# Reading a Minibinder Interface, Swap by Swap

A tyrosine, following a proline and an isoleucine in a loop, marks the site considered here. The target is a CoA-binding domain-containing protein from the TACK group, possibly a single domain of it, and the binder is a 63-residue minibinder.

Target sequence: MSKHGMNTIDIDKNSDDVIKRIYDFKNIAVVGMSPNEGKPSNYVPKYLIEKGYNVIPVNPIYGEILGKKSYPKVSDIPHQVDILDIFRKSEDVLPVVQDAILKNGIKVIWMQLGIYNMEAKEIAEEKGLSVIYNRCILKEHQRLF

Starting binder: QSDTPKEYAKELKERYGPLFSNATEKSIKEYAYNSLGVDPDASEKEIVAALREYLEENVASNQ

Computed backbone of the complex, before any changes:
Amino acid sequence: MSKHGMNTIDIDKNSDDVIKRIYDFKNIAVVGMSPNEGKPSNYVPKYLIEKGYNVIPVNPIYGEILGKKSYPKVSDIPHQVDILDIFRKSEDVLPVVQDAILKNGIKVIWMQLGIYNMEAKEIAEEKGLSVIYNRCILKEHQRLF
Amino acid sequence: QSDTPKEYAKELKERYGPLFSNATEKSIKEYAYNSLGVDPDASEKEIVAALREYLEENVASNQ
């Protein structure tokens, strides 16, 4: 992927109606969530919290982010997760998804803006999950609502 | 002073408490690689130095 061009060359083929219905799911695990207010991995999940979503931070070193218990891995979360919102480099997404599919009940894998991993997408789709990629979950919410 | 990921995980927990309760030797190595772009072959000292620098900018400057 060259630089900024990722945002203009390839997004998923999901229709607006499909994406809009994804927001009916309320339990969102945010992989790579950060306590740093200047980063999208902070202000995007903060937006989701403000909109009434149940955000579950996933971060290997932070034990708490925005007042919420943070788990080292998705498979460590003892609660329902519907959507996996991923803030990790494209080449590092595969292990995240491989871990996540060990947990039953996940319906959606969402790779944030600039993030796409074809192998992770294929594994998720084989398990029946919907895949969004190279889109910002905050910006799509603003656009659709 | 902490020169290994194991020692640094302990330092972070002692200094910052629950904020870093997930930190372990393994998770520090993974975070440095995956989030900070540290070379997978980097020495333990390089791993800790990179993470310490990052955290000074993002946590210790205290926001």

All structures and outcomes here are computed, and none has been measured. Each step makes one or two swaps in the binder and is compared with the template, the best design so far. The starting binder has no reliable placement on the target, so its contacts are unknown.

## Step 1

What follows from valine in place of Ser27 in helix 2 and glutamate in place of Tyr54 in helix 3?

Prediction: Binding is expected to stay about the same, so the template stands. The variant also lacks a reliable placement, leaving no contacts to interpret.

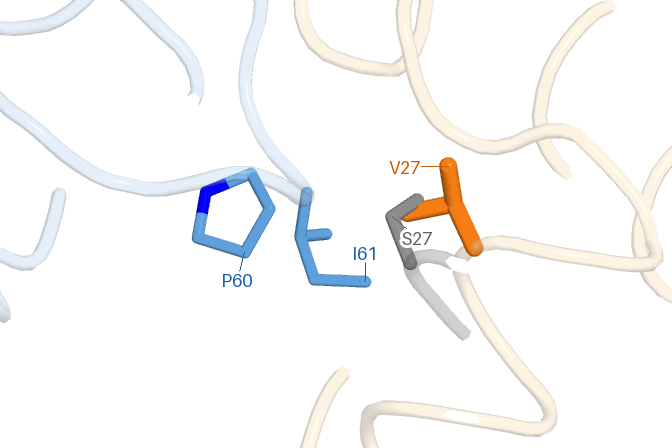
Valine (orange) in place of Ser27 (gray), with target Pro60 and Ile61 (blue). Each close-up shows one of several predicted models, with close polar atoms joined by dashes; the discussion ignores those that don't recur across predictions.

## Step 2

How does threonine in place of Asn22, in a binder loop, fare?

Prediction: This swap is predicted to diminish binding and is dropped. Asparagine's amide may matter, but neither structure is certain enough to show why.

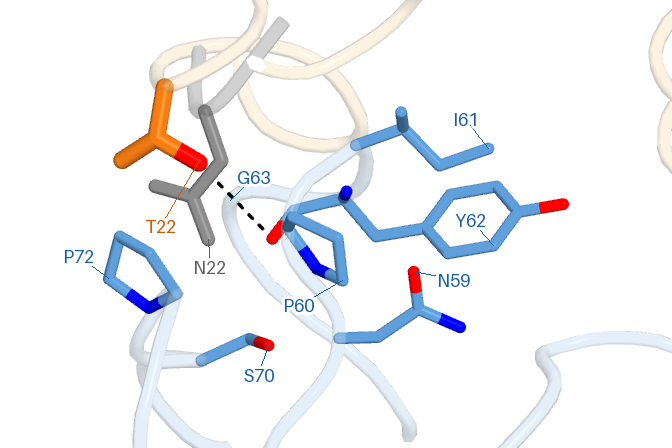
Threonine in place of Asn22, with target Asn59, Tyr62 and Ser70.

## Step 3

What about glutamate in place of Asn22, together with phenylalanine in place of Ser27?

Prediction: Modelled binding diminishes, and the template stays. The pair adds charge and bulk, but no trustworthy contacts explain the result.

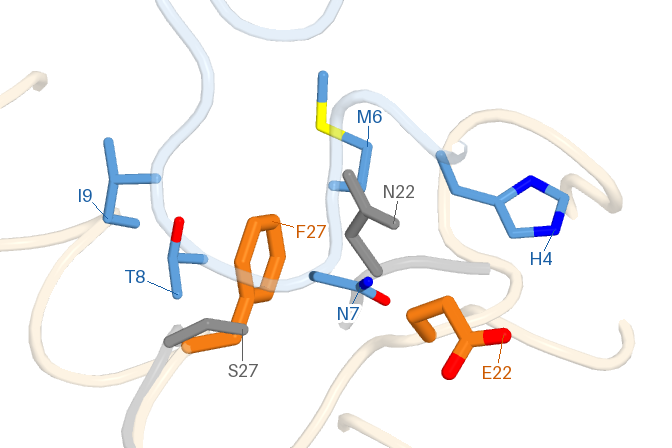
Glutamate in place of Asn22 and phenylalanine in place of Ser27, with target His4, Met6 and Ile9, the old binder overlaid on the new pose.

## Step 4

What comes of isoleucine in place of loop residue Gly37 and serine in place of Val59 in helix 3?

Prediction: The pair is predicted to diminish binding and is set aside. Lost loop flexibility or nonpolar surface could be responsible, though the placement remains uncertain.

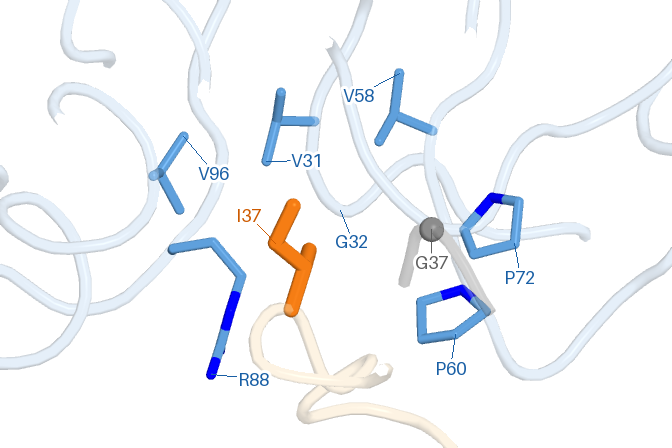
Isoleucine in place of Gly37, with target Gly32, Pro60 and Arg88, the old binder overlaid on the new pose.

## Step 5

Does tyrosine in place of loop residue Ser21 matter?

Prediction: Computed binding holds level, and serine stays. The ring only grazes target Ile61 and Gly63, probably burying too little surface to help.

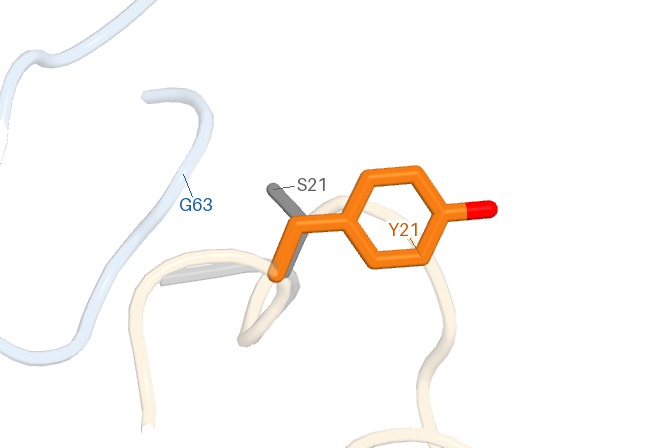
Tyrosine in place of Ser21, with target Gly63.

## Step 6

What does isoleucine in place of Tyr33, in helix 2, do?

Prediction: It is predicted to boost binding and enters the template. Ile33 makes no lasting contact with the target, so the benefit may be indirect, perhaps through the binder's own packing.

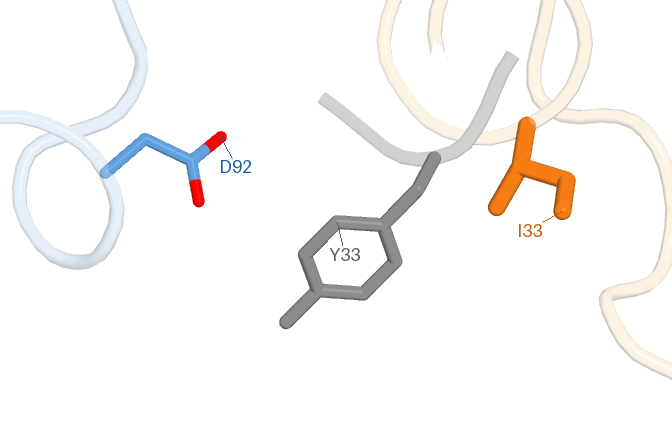
Isoleucine in place of Tyr33, with target Asp92.

## Step 7

Binder loop residue Phe20 rests on target Tyr62, while binder Tyr54 skims target Asn36, Lys39 and Tyr62. What happens with leucine in place of Phe20 and glutamate in place of Tyr54?

Prediction: Little change in binding is expected, and neither swap is kept. Leucine still meets target Tyr62, and glutamate forms a salt bridge with Lys39. Binder Ile28 gains packing against target Ile61, while binder Asn58 meets target Pro35 and hydrogen-bonds to Tyr62. Extra contacts need not improve a design.

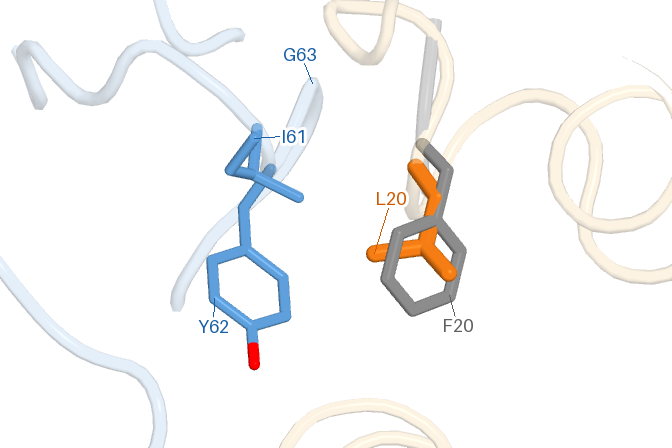
Leucine in place of Phe20, with target Ile61, Tyr62 and Gly63.

## Step 8

How does serine fare in place of Pro18, a loop residue that brushes target Gly63 and Glu64?

Prediction: Modelled binding hardly moves, so proline remains. Serine hydrogen-bonds to target Glu64, which may merely replace bonds to water.

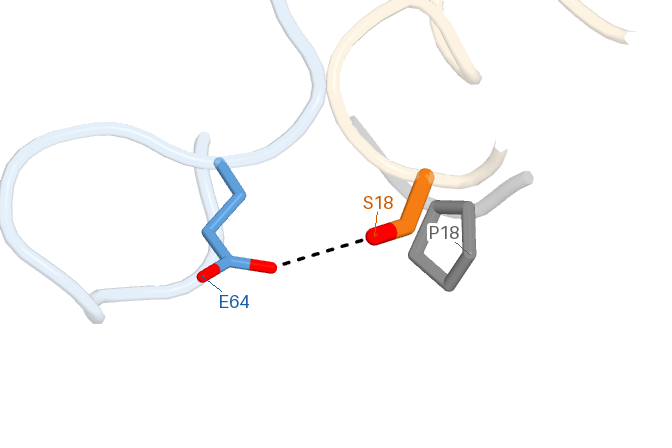
Serine in place of Pro18, with target Glu64.

## Step 9

In the binder, Ile28 of helix 2 grazes target Ile61, and Asn62 of helix 3 has no stable target partner. What follows from leucine in place of each?

Prediction: Together they are predicted to boost binding, and both carry forward. Leu28 settles against target Ile61 and Leu62 against target Pro35, although binder Tyr31 loses its packing with target Pro60. Better nonpolar coverage is a plausible cause, but neither swap can be credited alone.

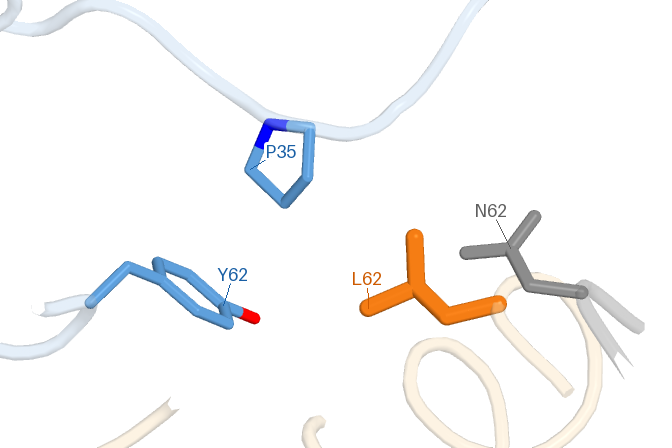
Leucine in place of Asn62, with target Pro35 and Tyr62.

## Step 10

What about tyrosine in place of Phe20, which now lies against target Ile61 and Tyr62?

Prediction: Expected binding diminishes, and phenylalanine stays. Both contacts persist, binder Pro18 gains a backbone hydrogen bond with target Gly63, and binder Asn22 meets target Pro60. These contacts do not explain the decline.

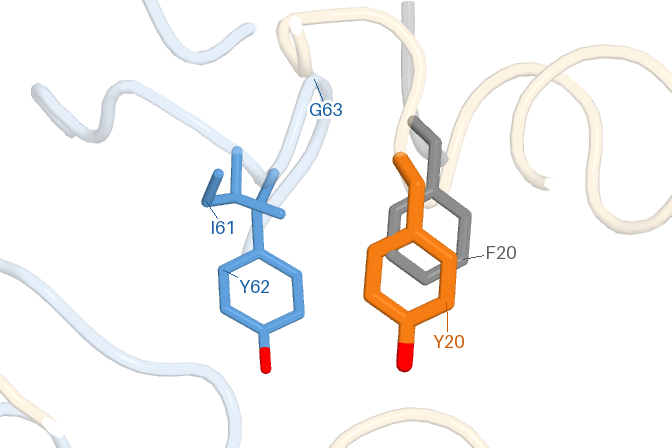
Tyrosine in place of Phe20, with target Ile61, Tyr62 and Gly63.

## Step 11

Target Ile61 shares a backbone hydrogen bond with binder loop residue Ala23 and supports Tyr31 of binder helix 2. What comes of lysine in place of Ala23 and glutamate in place of Tyr31?

Prediction: The pair is predicted to diminish binding sharply and is discarded. The binder loses its reliable placement, perhaps because charged side chains suit the nonpolar isoleucine poorly.

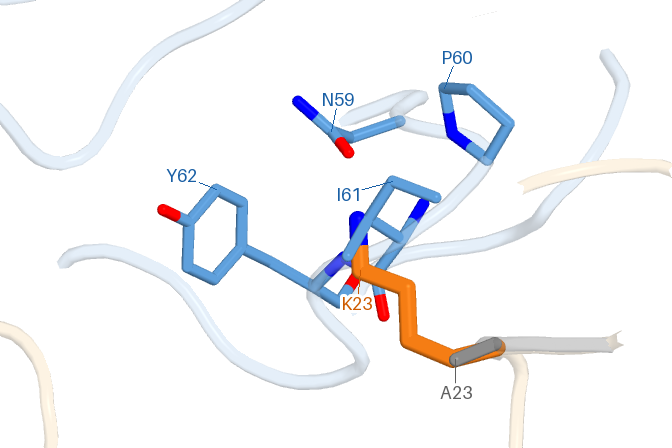
Lysine in place of Ala23, with target Pro60, Ile61 and Tyr62, the variant overlaid on the earlier pose.

## Step 12

Binder Asn22 hydrogen-bonds to the target backbone at Asn59, Tyr62 and Ser70, nestled among Ile61, Tyr62, Gly63 and Pro72. Binder Ser27 touches target Pro60 and bonds to its backbone. What happens with phenylalanine in place of Asn22 and threonine in place of Ser27?

Prediction: Computed binding is greatly diminished, and the template stands. No dependable arrangement remains. A phenyl ring cannot replace the amide's hydrogen bonds, and threonine's methyl may crowd the proline; either could be responsible.

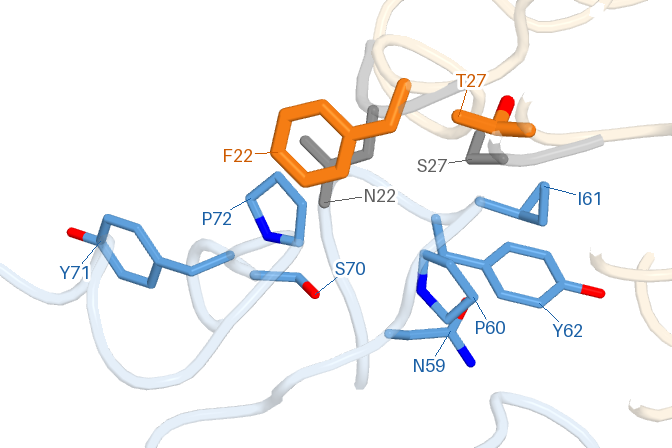
Phenylalanine in place of Asn22 and threonine in place of Ser27, with target Asn59, Pro60, Tyr62 and Ser70.

## Step 13

How about phenylalanine in place of Ser21, which skims target Ile61 and Gly63, and leucine in place of Ser27, the partner of target Pro60?

Prediction: These swaps are predicted to diminish binding steeply and are dropped. The placement becomes uncertain. Since tyrosine at binder position 21 was neutral earlier, suspicion falls on losing Ser27's hydroxyl, though this step does not isolate it.

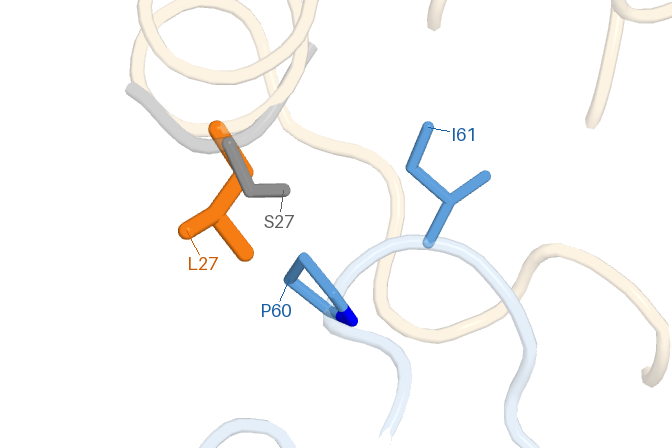
Leucine in place of Ser27, with target Pro60 and Ile61.

## Step 14

Binder Ser35, in helix 2, has no persistent target contact, while binder Tyr54 hydrogen-bonds to target Lys39. What follows from phenylalanine in place of Ser35 and aspartate in place of Tyr54?

Prediction: A large boost in binding is predicted, and both join the template. Phe35 lies against target Gly32, Pro60 and Arg88, while Asp54 only brushes target Lys39. Target Ile61 gains packing from binder Leu55 and loses it from Phe20. The new ring plausibly covers unused surface, but aspartate's share cannot be separated.

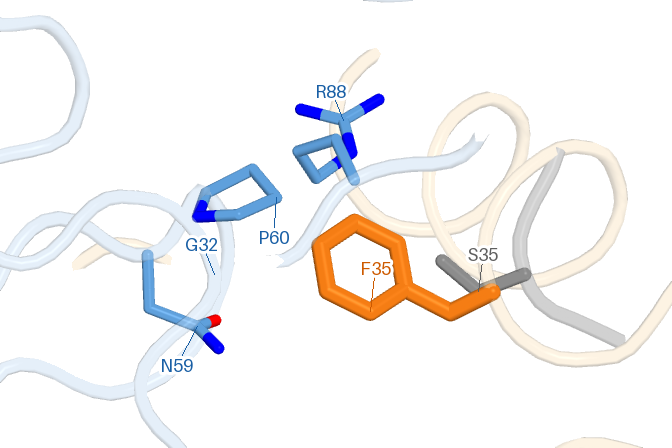
Phenylalanine in place of Ser35, with target Gly32, Pro60 and Arg88.

## Step 15

What comes of arginine in place of Phe20, which leans on target Tyr62, and proline in place of Glu30, a helix 2 residue grazing target Pro60?

Prediction: Modelled binding diminishes severely, so neither is kept. The binder no longer docks convincingly. Proline may disrupt the helix, and arginine may be a poor substitute for nonpolar packing.

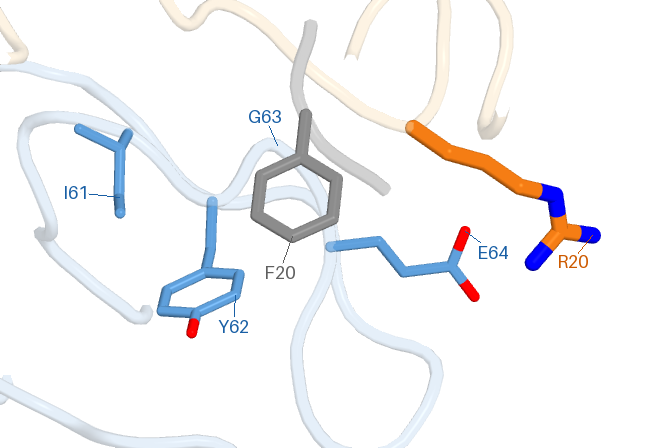
Arginine in place of Phe20, with target Tyr62 and Glu64, the variant overlaid on the earlier pose.

## Step 16

Binder Phe35 covers target Gly32, Pro60 and Arg88. Does tyrosine in place of Phe35 matter?

Prediction: Binding is expected to be much the same, and phenylalanine remains. Tyrosine keeps those contacts, suggesting that the ring is what counts. A backbone hydrogen bond involving binder Asn34 shifts from target Lys89 to Arg88.

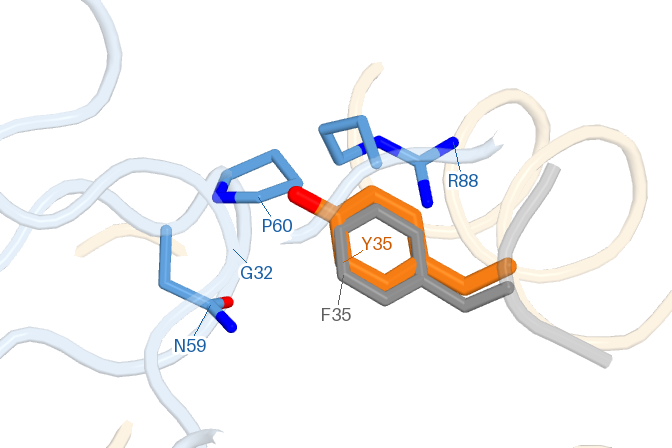
Tyrosine in place of Phe35, with target Gly32, Pro60 and Arg88.

## Step 17

What happens with leucine in place of Tyr31, which rests on target Ile61, and leucine in place of Ser61, a helix 3 residue skimming target Pro35 and Asn36?

Prediction: The pair is predicted to diminish binding greatly, leaving the template unchanged. Leu31 still meets target Ile61, and Leu61 just reaches target Asn36. However, binder Leu55 loses target Ile61, and binder Asn58 loses its hydrogen bond to target Asn36. Either swap may have unsettled helix 3.

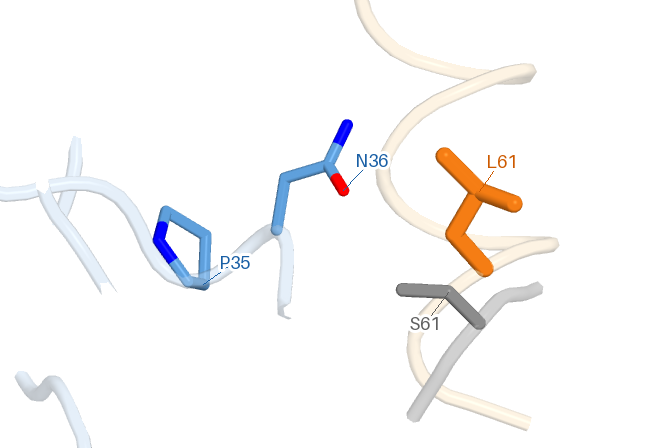
Leucine in place of Ser61, with target Pro35 and Asn36.

## Step 18

Binder Ala23 fits against target Ile61, their backbones hydrogen-bonded. Binder Asn34, in helix 2, touches target Asp92 and has a backbone hydrogen bond to Lys89. What about isoleucine in place of Ala23 and tyrosine in place of Asn34?

Prediction: Sharply diminished binding is predicted, and both are rejected. No reliable placement survives, possibly because one or both larger side chains crowd a close backbone approach.

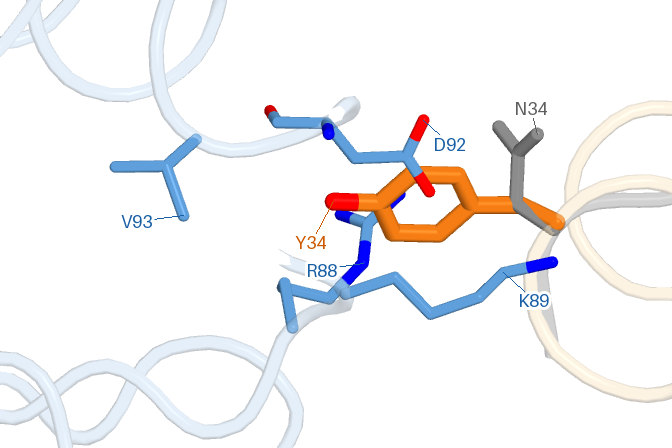
Tyrosine in place of Asn34, with target Arg88, Lys89 and Asp92, the variant overlaid on the earlier pose.

## Step 19

How does tyrosine fare in place of Leu55, a helix 3 residue lying against target Ile61 and Tyr62?

Prediction: The swap is predicted to boost binding and is kept. Tyr55 packs against target Tyr62, and binder Val59 gains target Pro35. Binder Asn22, Asn34 and Asn58 lose hydrogen bonds to target Ile61, Lys89 and Asn36, respectively. The new packing may outweigh those losses.

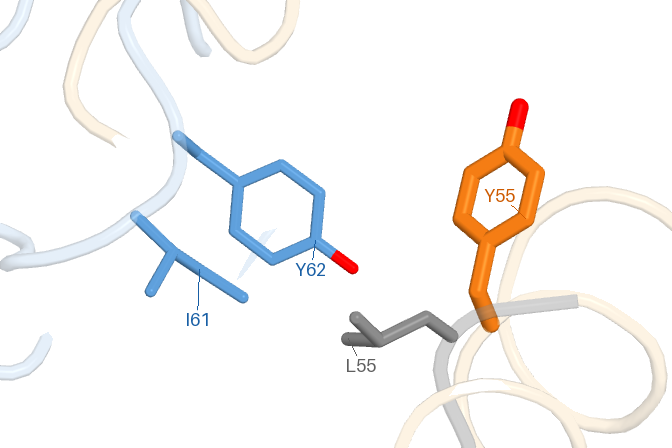
Tyrosine in place of Leu55, with target Ile61 and Tyr62.

## What the target wants

The best design comes from step 19 and carries Leu28, Ile33, Phe35, Asp54, Tyr55 and Leu62. Its interface is confidently modelled, and it is predicted to bind far better than the start.

Final binder: QSDTPKEYAKELKERYGPLFSNATEKSLKEYAINFLGVDPDASEKEIVAALREDYEENVASLQ

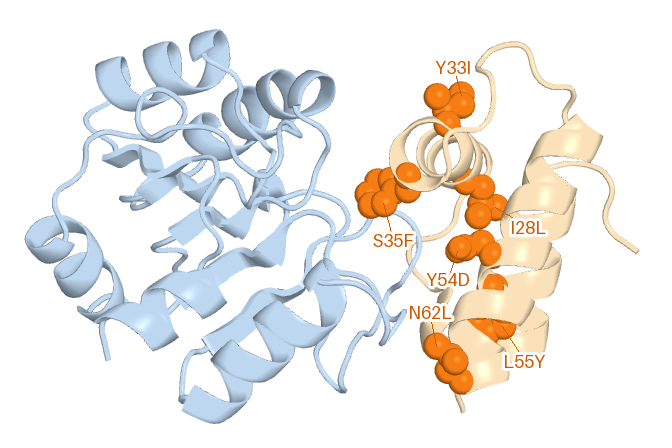
The final complex, with the target pale blue, the binder pale orange and side chains that differ from the start as orange spheres.

The predictions favor small or polar binder residues where the target's loop offers its backbone. Asn22 hydrogen-bonds to target Asn59, Tyr62 and Ser70, and Ser27 to target Pro60. The backbones of binder Ala23 and Leu19 pair with target Ile61 and Gly63, respectively.

Around this center, they favor nonpolar and aromatic binder side chains: Leu19, Phe20 and Tyr55 against target Tyr62, Leu28 and Tyr31 against target Ile61, and Val59 against target Pro35. Phenylalanine or tyrosine at binder position 35 suits the target patch of Gly32, Pro60 and Arg88.

In the binder, the predictions disfavor replacing Asn22 or adding a hydroxyl to Phe20. Paired swaps also warn, less conclusively, against enlarging Ala23 or Ser27, removing Tyr31's ring, or putting proline in the middle of helix 2.